Client: This site on a TolC family protein from Francisella tularensis mixes aromatic and aliphatic side chains with amides and charges, all on helices. How does a nanobody cover the greasy parts while satisfying the polar ones?

The target is: IYAKDEQTIITDTITAYFELLRAEQALKFQFANEAWNKKLYLTQKYQYNSGMVSYADFKTTAAQYRQAIADRVNAQRNFINAK

The starting nanobody is: QVQLVESGGGLVQAGDSLRLSCAASGRTFSDYLMGWFRQALGKEREFVAVISWSDGYTYYTDSVKGRFTISRDNAKNTVYLQMNSLKPEDTAVYYCARLKPSYGGKFNSESSYHYWGQGTQVTVSS

Predicted complex (target, then binder):
């Protein structure tokens, strides 16, 4: 009975550790992805203001940057919850 | 019109190294991401590494970090993947891909890439 409880605690701890590692890696990726989409957005904003790119193309890039921010916020929350 | 041609695949032993090349045509700008993906038999295609043409920023999936190095030669319009300490689980068809700036998205998602090479087989025997 005691050994069974200890084995369950060890298994749960190992599972929680791997979930934390996964959440950390997901968060690192989302920061990198947000930074890339931000760079793309700023470039396209300048090009749109200069008449070099359509509103539709700029709107699409802006939406993708907003989505990258939302994805990073979600990954940050997931990482905090896995701690 | 963009063409990507991979080369450098082959059969090697575990622990060996290989260098893959991806020659790109029609390169006119430095804002593109160039990535490597791989697909093992019976599995989904997965992200390996990416390099930013403009500033050389790189990102790697965890399973290859420290063993693989992505690099570029702008004069030759070529991206390389140096694969060291190869393992049997690295066996796959390796694909080169290009993400245009106007499409954005998640750079580790194959759906964000619109230009793909034909692939080159890498087989690592134990």
């Amino acid at each position: 009975i005691y050994a069974k409880d200890e084995q369950t605690i060890i298994t749960d701890t190992i599972t929680a550790y791997f979930e934390l590692l996964r959440a950390e890696q997901a968060l690192k990726f989302q920061f990198a992805n947000e930074a890339w989409n931000k760079k793309l957005y700023l470039t396209q904003k300048y090009q749109y203001n200069s008449g070099m790119v359509s509103y539709a193309d700029f709107k699409t890039t802006a939406a993708q940057y907003r989505q990258a921010i939302a994805d990073r916020v979600n990954a940050q929350r997931n990482f905090i919850n896995a701690k | 019109q963009v063409q990507l041609v991979e080369s450098g695949g082959g059969l090697v032993q575990a622990g060996d190294s290989l260098r893959l090349s991806c020659a790109a045509s029609g390169r006119t700008f430095s804002d593109y991401l160039m990535g490597w993906f791989r697909q093992a038999l019976g599995k989904e295609r997965e992200f390996v590494a990416v390099i930013s043409w403009s500033d050389g920023y790189t990102y790697y999936t965890d399973s290859v970090k420290g063993r693989f190095t992505i690099s570029r030669d702008n004069a030759k319009n070529t991206v390389y993947l140096q694969m060291n300490s190869l393992k049997p689980e690295d066996t796959a068809v390796y694909y080169c891909a290009r993400l245009k700036p106007s499409y954005g998205g998640k750079f580790n998602s194959e759906s964000s890439y619109h230009y793909w090479g034909q692939g080159t087989q890498v087989t690592v025997s134990s």

Consultant: Structures and binding effects here are all computed predictions, not measurements. Numbering runs sequentially along each chain, without an antibody scheme. Initially, the binder's Leu33, Tyr59 and Phe107 cover a patch formed by target Phe29, Ala32 and Trp36, while binder Asp55 and Lys106 pair with opposite charges. Each round makes swaps in the reference, the best binder so far, and is judged against it.

Client: Does p.Leu33Ser + p.Gly105Asp + p.Asn108Gly do anything to binding at all?

Consultant: Yes, it greatly weakens predicted binding, leaving no reliable pose. In the reference, Leu33 lies against target Trp36, the Gly105 backbone hydrogen-bonds to target Asn37, and Asn108 rests on target Phe29. Shrinking two side chains probably uncovers those rings, and aspartate adds a charge that may fit poorly.

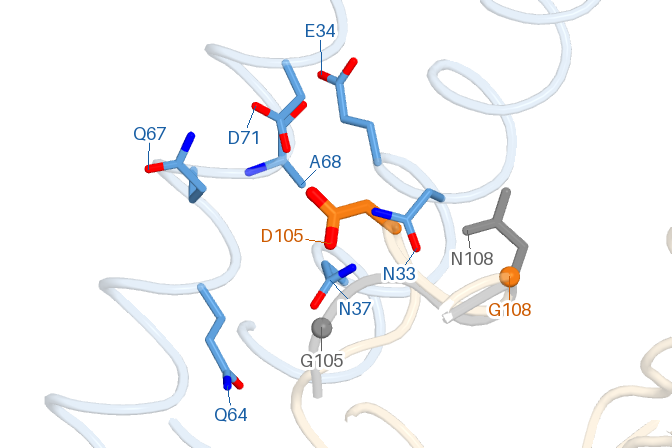
The swaps p.Gly105Asp + p.Asn108Gly are overlaid on the reference pose near target Asn33 and Asn37, with old side chains gray, new ones orange and target residues blue. These views use one predicted model apiece and draw its polar contacts as dashes; a bond that most other predictions lack is treated as absent in the text.

Client: Would you call p.Pro101Ile + p.Gly104Arg a stronger or weaker binder?

Consultant: Much weaker, by prediction. Both original CDR3 residues only graze target Leu40, with Gly104 also near target Asn37 and Gln64. Such light contacts don't explain why the variant cannot be placed confidently, though replacing proline and glycine may reshape the loop.

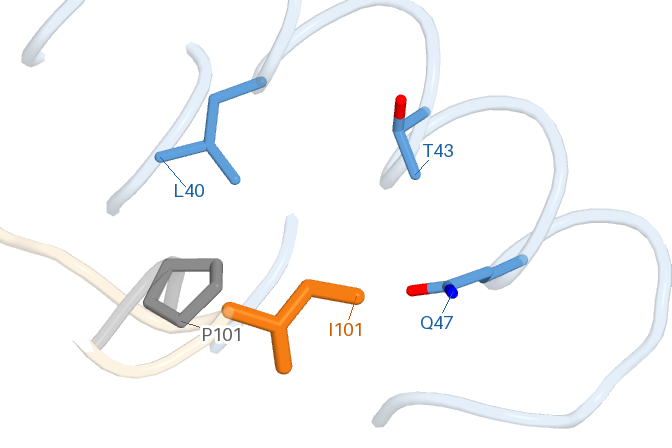
The swap p.Pro101Ile appears beside target Leu40, Thr43 and Gln47.

Client: How does p.Tyr57Phe + p.His114Asp alter recognition of the target?

Consultant: Predicted recognition improves, and this becomes the reference. In CDR2, Tyr57 only brushes target Ala32, whereas Phe57 settles against both Ala32 and Trp36. Dropping the hydroxyl plausibly suits that nonpolar patch. Binder Tyr103 also gains packing on target Thr60. Position 114 makes no lasting contact before or after, but neither swap is tested alone.

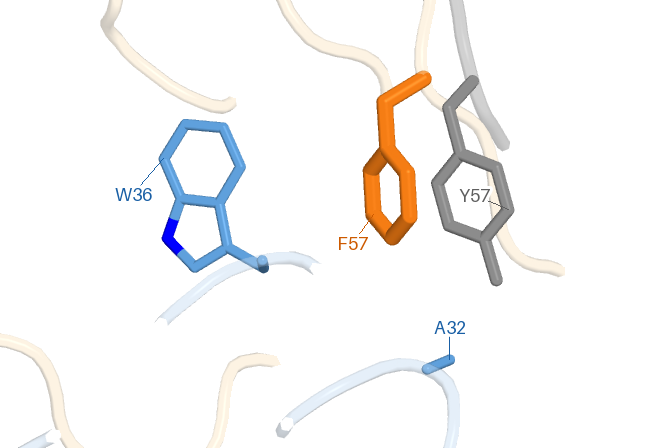
The swap p.Tyr57Phe is shown with target Ala32 and Trp36.

Client: Any binding benefit from p.Asp31Trp + p.Asn108Val?

Consultant: None, it's a large predicted liability, with no dependable pose. Asp31 in CDR1 skims target Trp36 and Thr43, and Asn108 leans on target Phe29. Tryptophan may be too bulky at that edge, or branched valine may distort CDR3.

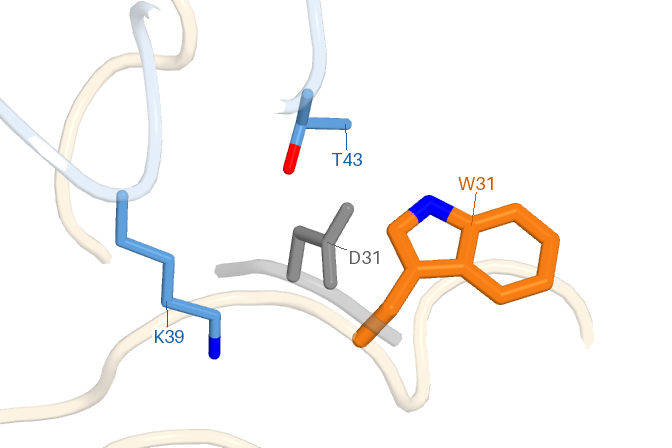
The swap p.Asp31Trp is overlaid on the reference pose near target Lys39 and Thr43.

Client: Does p.Gly104Leu + p.Lys106Tyr + p.Phe107His make this a better binder?

Consultant: No, a far worse one in the prediction, and its placement is uncertain. Binder Phe107 normally spans target Phe29, Ala32, Asn33 and Trp36, a surface that smaller, more polar histidine probably covers poorly. Tyrosine also cannot reproduce the salt bridge from Lys106 to target Asp71.

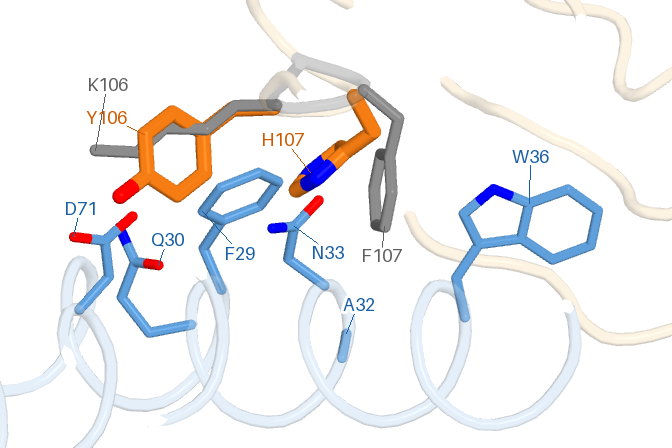
The swaps p.Lys106Tyr + p.Phe107His are overlaid on the reference pose near target Phe29, Trp36 and Asp71.

Client: Is p.Ser102Thr + p.Lys106Arg + p.Phe107Gly worse at binding than the reference?

Consultant: Yes, it's predicted to be much worse, and no convincing complex emerges. Threonine keeps the hydroxyl at binder position 102 and arginine keeps the charge at 106. Suspicion therefore falls on glycine, which removes the ring lying between target Phe29 and Trp36.

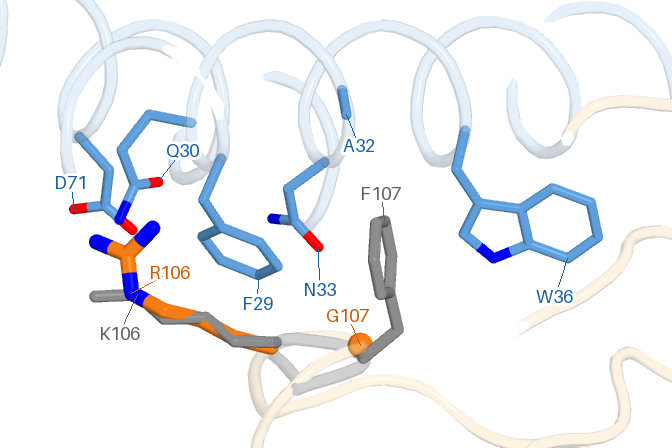
The swaps p.Lys106Arg + p.Phe107Gly are overlaid on the reference pose near target Phe29, Trp36 and Asp71.

Client: Does p.Phe57Tyr + p.Ser102Gly + p.Phe107Leu affect binding?

Consultant: Yes, computed binding weakens sharply, and the pose is unresolved. The hydroxyl returns where Phe57 meets target Ala32 and Trp36, while glycine may loosen CDR3. Leucine keeps binder position 107 hydrophobic but lacks a flat aromatic face, which may matter beside the target's rings.

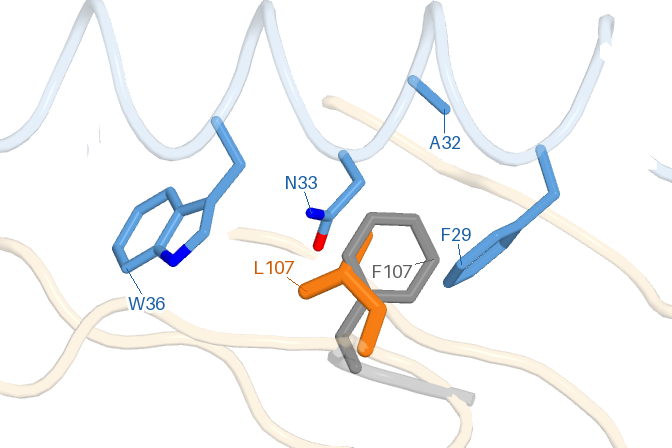
The swap p.Phe107Leu appears among target Phe29, Ala32, Asn33 and Trp36.

Client: With p.Gly104Thr + p.Lys106Gly + p.Asn108Thr, is the binder stronger or weaker?

Consultant: Far weaker, as modelled, with no trustworthy placement. Binder Lys106 and Asn108 both press on target Phe29 in the reference. Glycine at 106 removes the hydrocarbon stem available for packing as well as the charge facing target Asp71, which likely contributes.

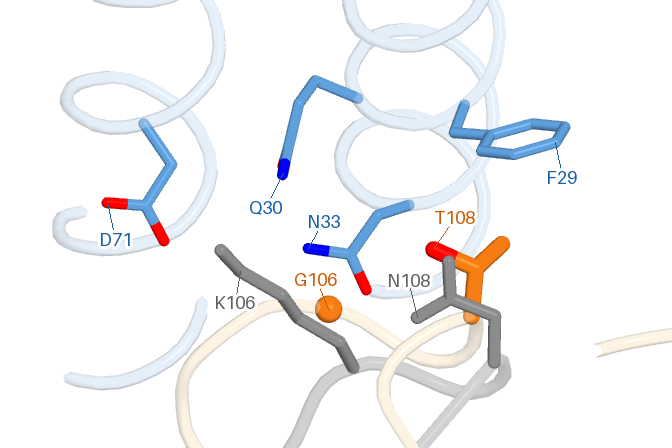
The swaps p.Lys106Gly + p.Asn108Thr are shown with target Phe29, Asn33 and Asp71.

Client: What does p.Phe57Asn + p.Tyr103Ile do to recognition?

Consultant: Predicted recognition worsens greatly. The swaps remove one ring from target Ala32 and Trp36 and another from target Thr60. Small, polar asparagine seems a poor match for the first patch, but there is no reliable pose to confirm that.

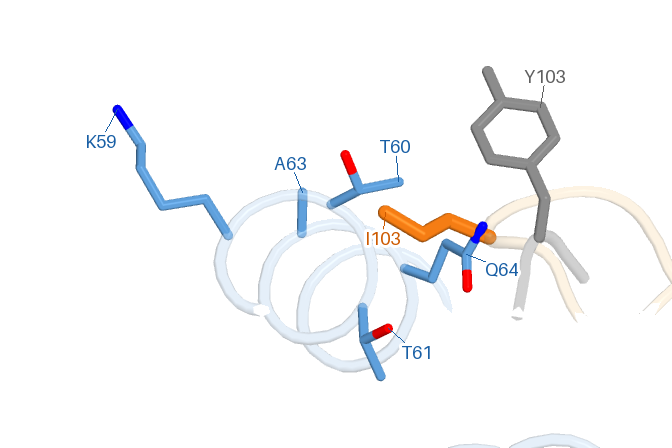
The swap p.Tyr103Ile is overlaid on the reference pose near target Thr60 and Gln64.

Client: Is anything gained from p.Leu33Phe + p.Asp55Val + p.Leu99Met?

Consultant: Nothing, it's a heavy predicted loss without a settled pose. Both binder leucines rest against target Trp36, and reshaping them together may spoil that fit. Valine also cannot form the salt bridge that Asp55 makes with target Lys39.

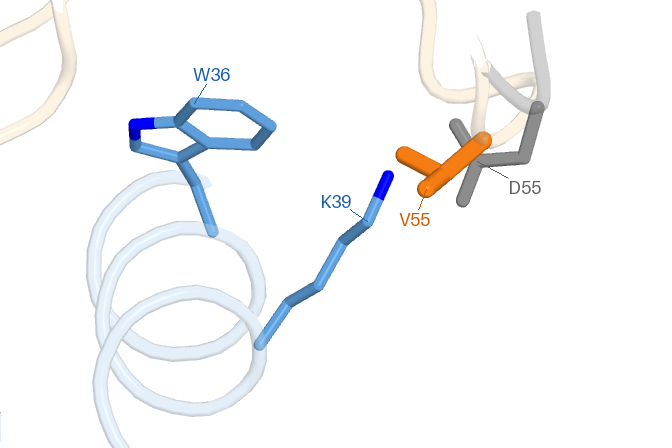
The swap p.Asp55Val is overlaid on the reference pose near target Trp36 and Lys39.

Client: Does p.Tyr59Arg + p.Phe107Leu give a better binder?

Consultant: No, a much worse one is expected, with no clear docking. Binder Tyr59 covers target Phe29 and Ala32 and hydrogen-bonds to that phenylalanine's backbone. Binder Phe107 shares the patch, so losing both rings while adding a charge probably undermines it.

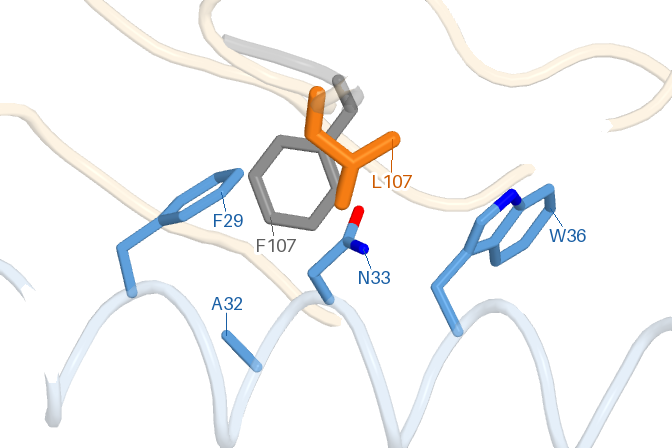
The swap p.Phe107Leu is overlaid on the reference pose near target Phe29, Ala32 and Trp36.

Client: Is p.Phe29Ser + p.Asp31Glu + p.Tyr103Gly worse than the reference?

Consultant: No, it's predicted to bind better, and all three swaps carry forward. The binder's own position 29 has no steady contact either way, and Glu31 loses aspartate's faint touch on the target. Gly103 gives up packing on target Thr60 and merely grazes Leu40 and Gln64. These contacts don't explain the gain, though glycine might let CDR3 sit more comfortably.

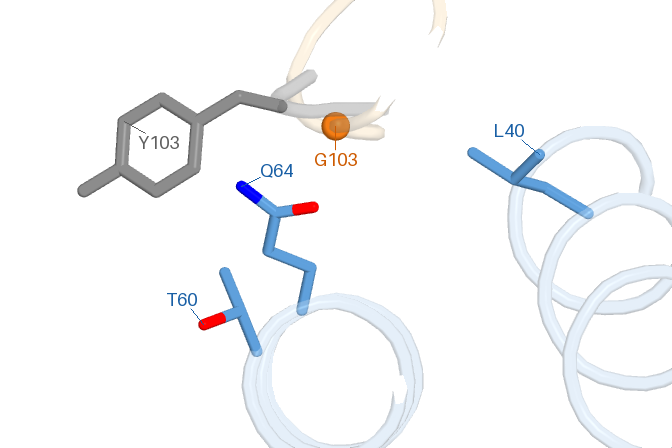
The swap p.Tyr103Gly appears with target Leu40, Thr60 and Gln64.

Client: Does p.Tyr59Arg + p.Gly104Gln + p.Gly105Ile change binding at all?

Consultant: Yes, predicted binding drops steeply, and no credible pose remains. Arginine again replaces the ring on target Phe29 and Ala32. Binder Gly105 lies lightly against target Asn33, Asn37 and Gln64, where isoleucine may lack room.

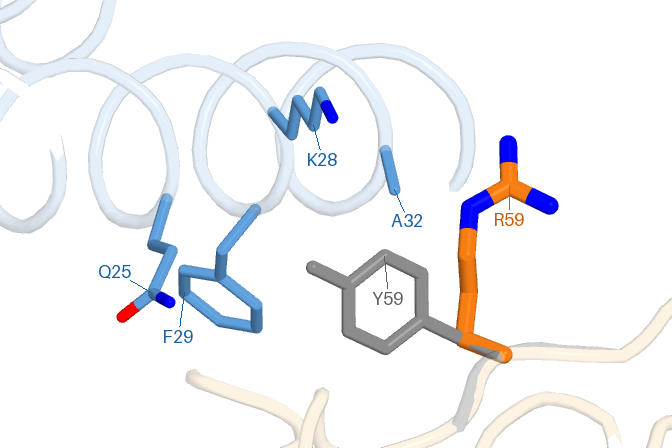
The swap p.Tyr59Arg is overlaid on the reference pose near target Lys28, Phe29 and Ala32.

Client: Would p.Tyr32Leu + p.Tyr59Trp + p.Gly104Phe be stronger or weaker?

Consultant: Stronger, by prediction, and it becomes the reference. Leu32 in CDR1 keeps tyrosine's contact with target Leu40 and adds Trp36. Trp59 loses the hydrogen bond to the target backbone but covers Lys28 as well as Phe29 and Ala32. Where Gly104 hardly reaches target Gln64, Phe104 lies on target Trp36, Asn37 and Leu40. Broader hydrophobic coverage is a likely reason, though no single swap can be credited.

Elsewhere, binder Lys65 replaces Asp62 in hydrogen bonding to target Gln25, and the binder's Pro101 backbone gains a bond to target Gln44.

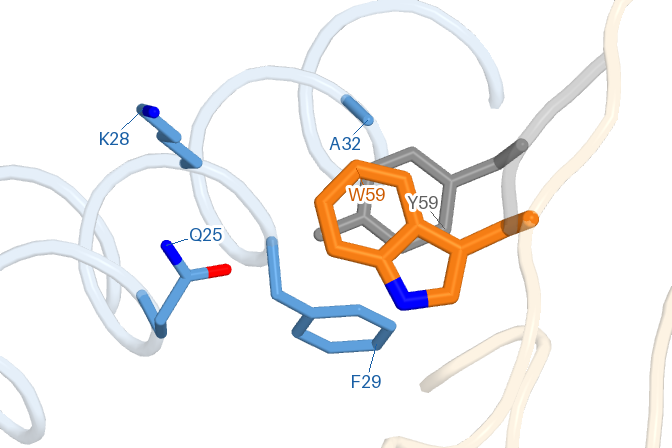
The swap p.Tyr59Trp is shown with target Gln25, Lys28, Phe29 and Ala32.

Client: How does recognition respond to p.Leu33Arg + p.Ser102Gly + p.Gly103Asp?

Consultant: It worsens severely in the prediction, leaving the pose in doubt. Arginine puts a charge where Leu33 meets target Trp36. The Gly103 backbone now hydrogen-bonds to target Thr61, and aspartate may disfavor the loop shape that allows this.

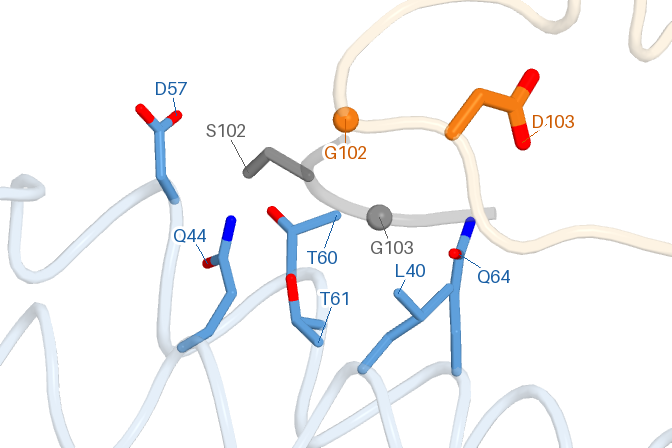
The swaps p.Ser102Gly + p.Gly103Asp appear near target Gln44, Asp57 and Thr61.

Client: Any benefit from p.Asp55Lys + p.Ser102His + p.Gly105Phe?

Consultant: None, it's a major computed liability, with no secure placement. Lysine at binder position 55 would face target Lys39, turning attraction into repulsion. The Gly105 backbone bonds to target Asn33 and Asn37 in the reference, a close approach that phenylalanine could block.

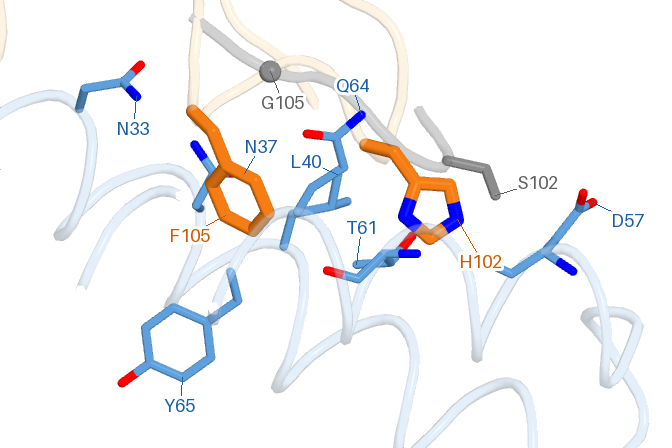
The swaps p.Ser102His + p.Gly105Phe are overlaid on the reference pose near target Asn33, Asn37 and Thr61.

Client: Does p.Ser30Leu + p.Asp55Ile make a better binder?

Consultant: No, it's predicted to be far worse. Binder position 30 makes no steady contact either way. Ile55 trades the salt bridge with target Lys39 for packing on Ala32, Ala35 and Trp36, and the pose shifts. Binder Ser52 and Phe57 lose target Trp36, while Trp59 loses target Ala32. The salt bridge may therefore help hold CDR2 in register.

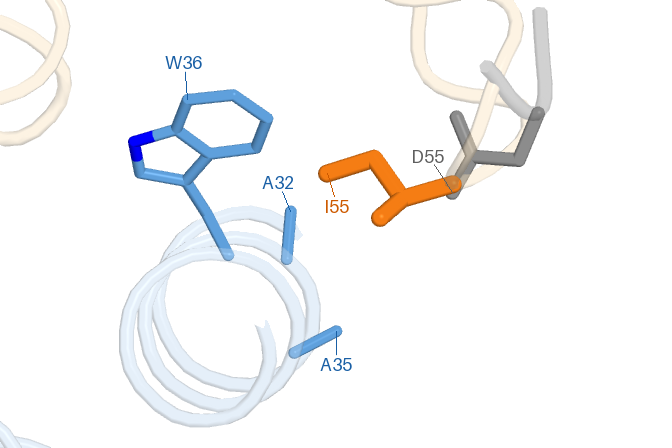
The swap p.Asp55Ile appears near target Ala32, Ala35 and Trp36, with the old binder laid onto the new pose.

Client: Which design comes out best overall?

Consultant: The one carrying p.Phe29Ser + p.Asp31Glu + p.Tyr32Leu + p.Tyr57Phe + p.Tyr59Trp + p.Tyr103Gly + p.Gly104Phe + p.His114Asp. Its interface is confidently modelled, and its predicted binding is far better than the starting nanobody's.

Its sequence is: QVQLVESGGGLVQAGDSLRLSCAASGRTSSELLMGWFRQALGKEREFVAVISWSDGFTWYTDSVKGRFTISRDNAKNTVYLQMNSLKPEDTAVYYCARLKPSGFGKFNSESSYDYWGQGTQVTVSS

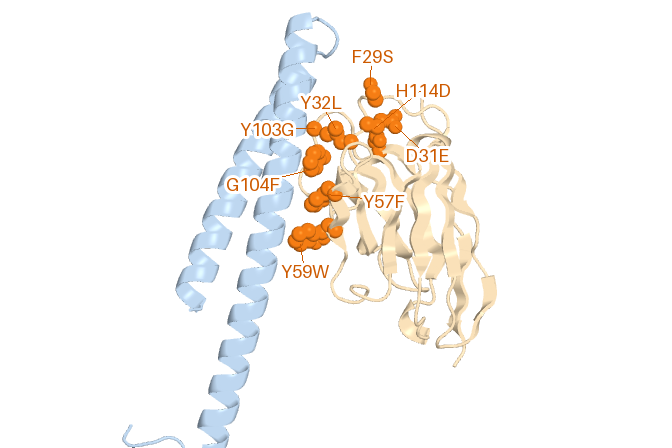
The whole final complex shows the target in pale blue, the binder in pale orange and side chains that differ from the start as orange spheres.

Client: So what does this target want from a binder?

Consultant: The predictions favor broad hydrophobic coverage of target Phe29, Ala32, Trp36 and Leu40. On the binder, that means aromatic rings at 57, 59, 104 and 107 and leucines at 32 and 33, supported by Lys106 and Asn108. They also favor Asp55 opposite target Lys39, and glycines at binder positions 103 and 105, whose backbones hydrogen-bond to target Thr61, Asn33 and Asn37.

They disfavor replacing binder Phe107, putting polar or charged residues at 33 or 57 or arginine at 59, enlarging Gly105, and losing the negative charge at 55. Every round combines swaps, so each of these preferences remains an inference.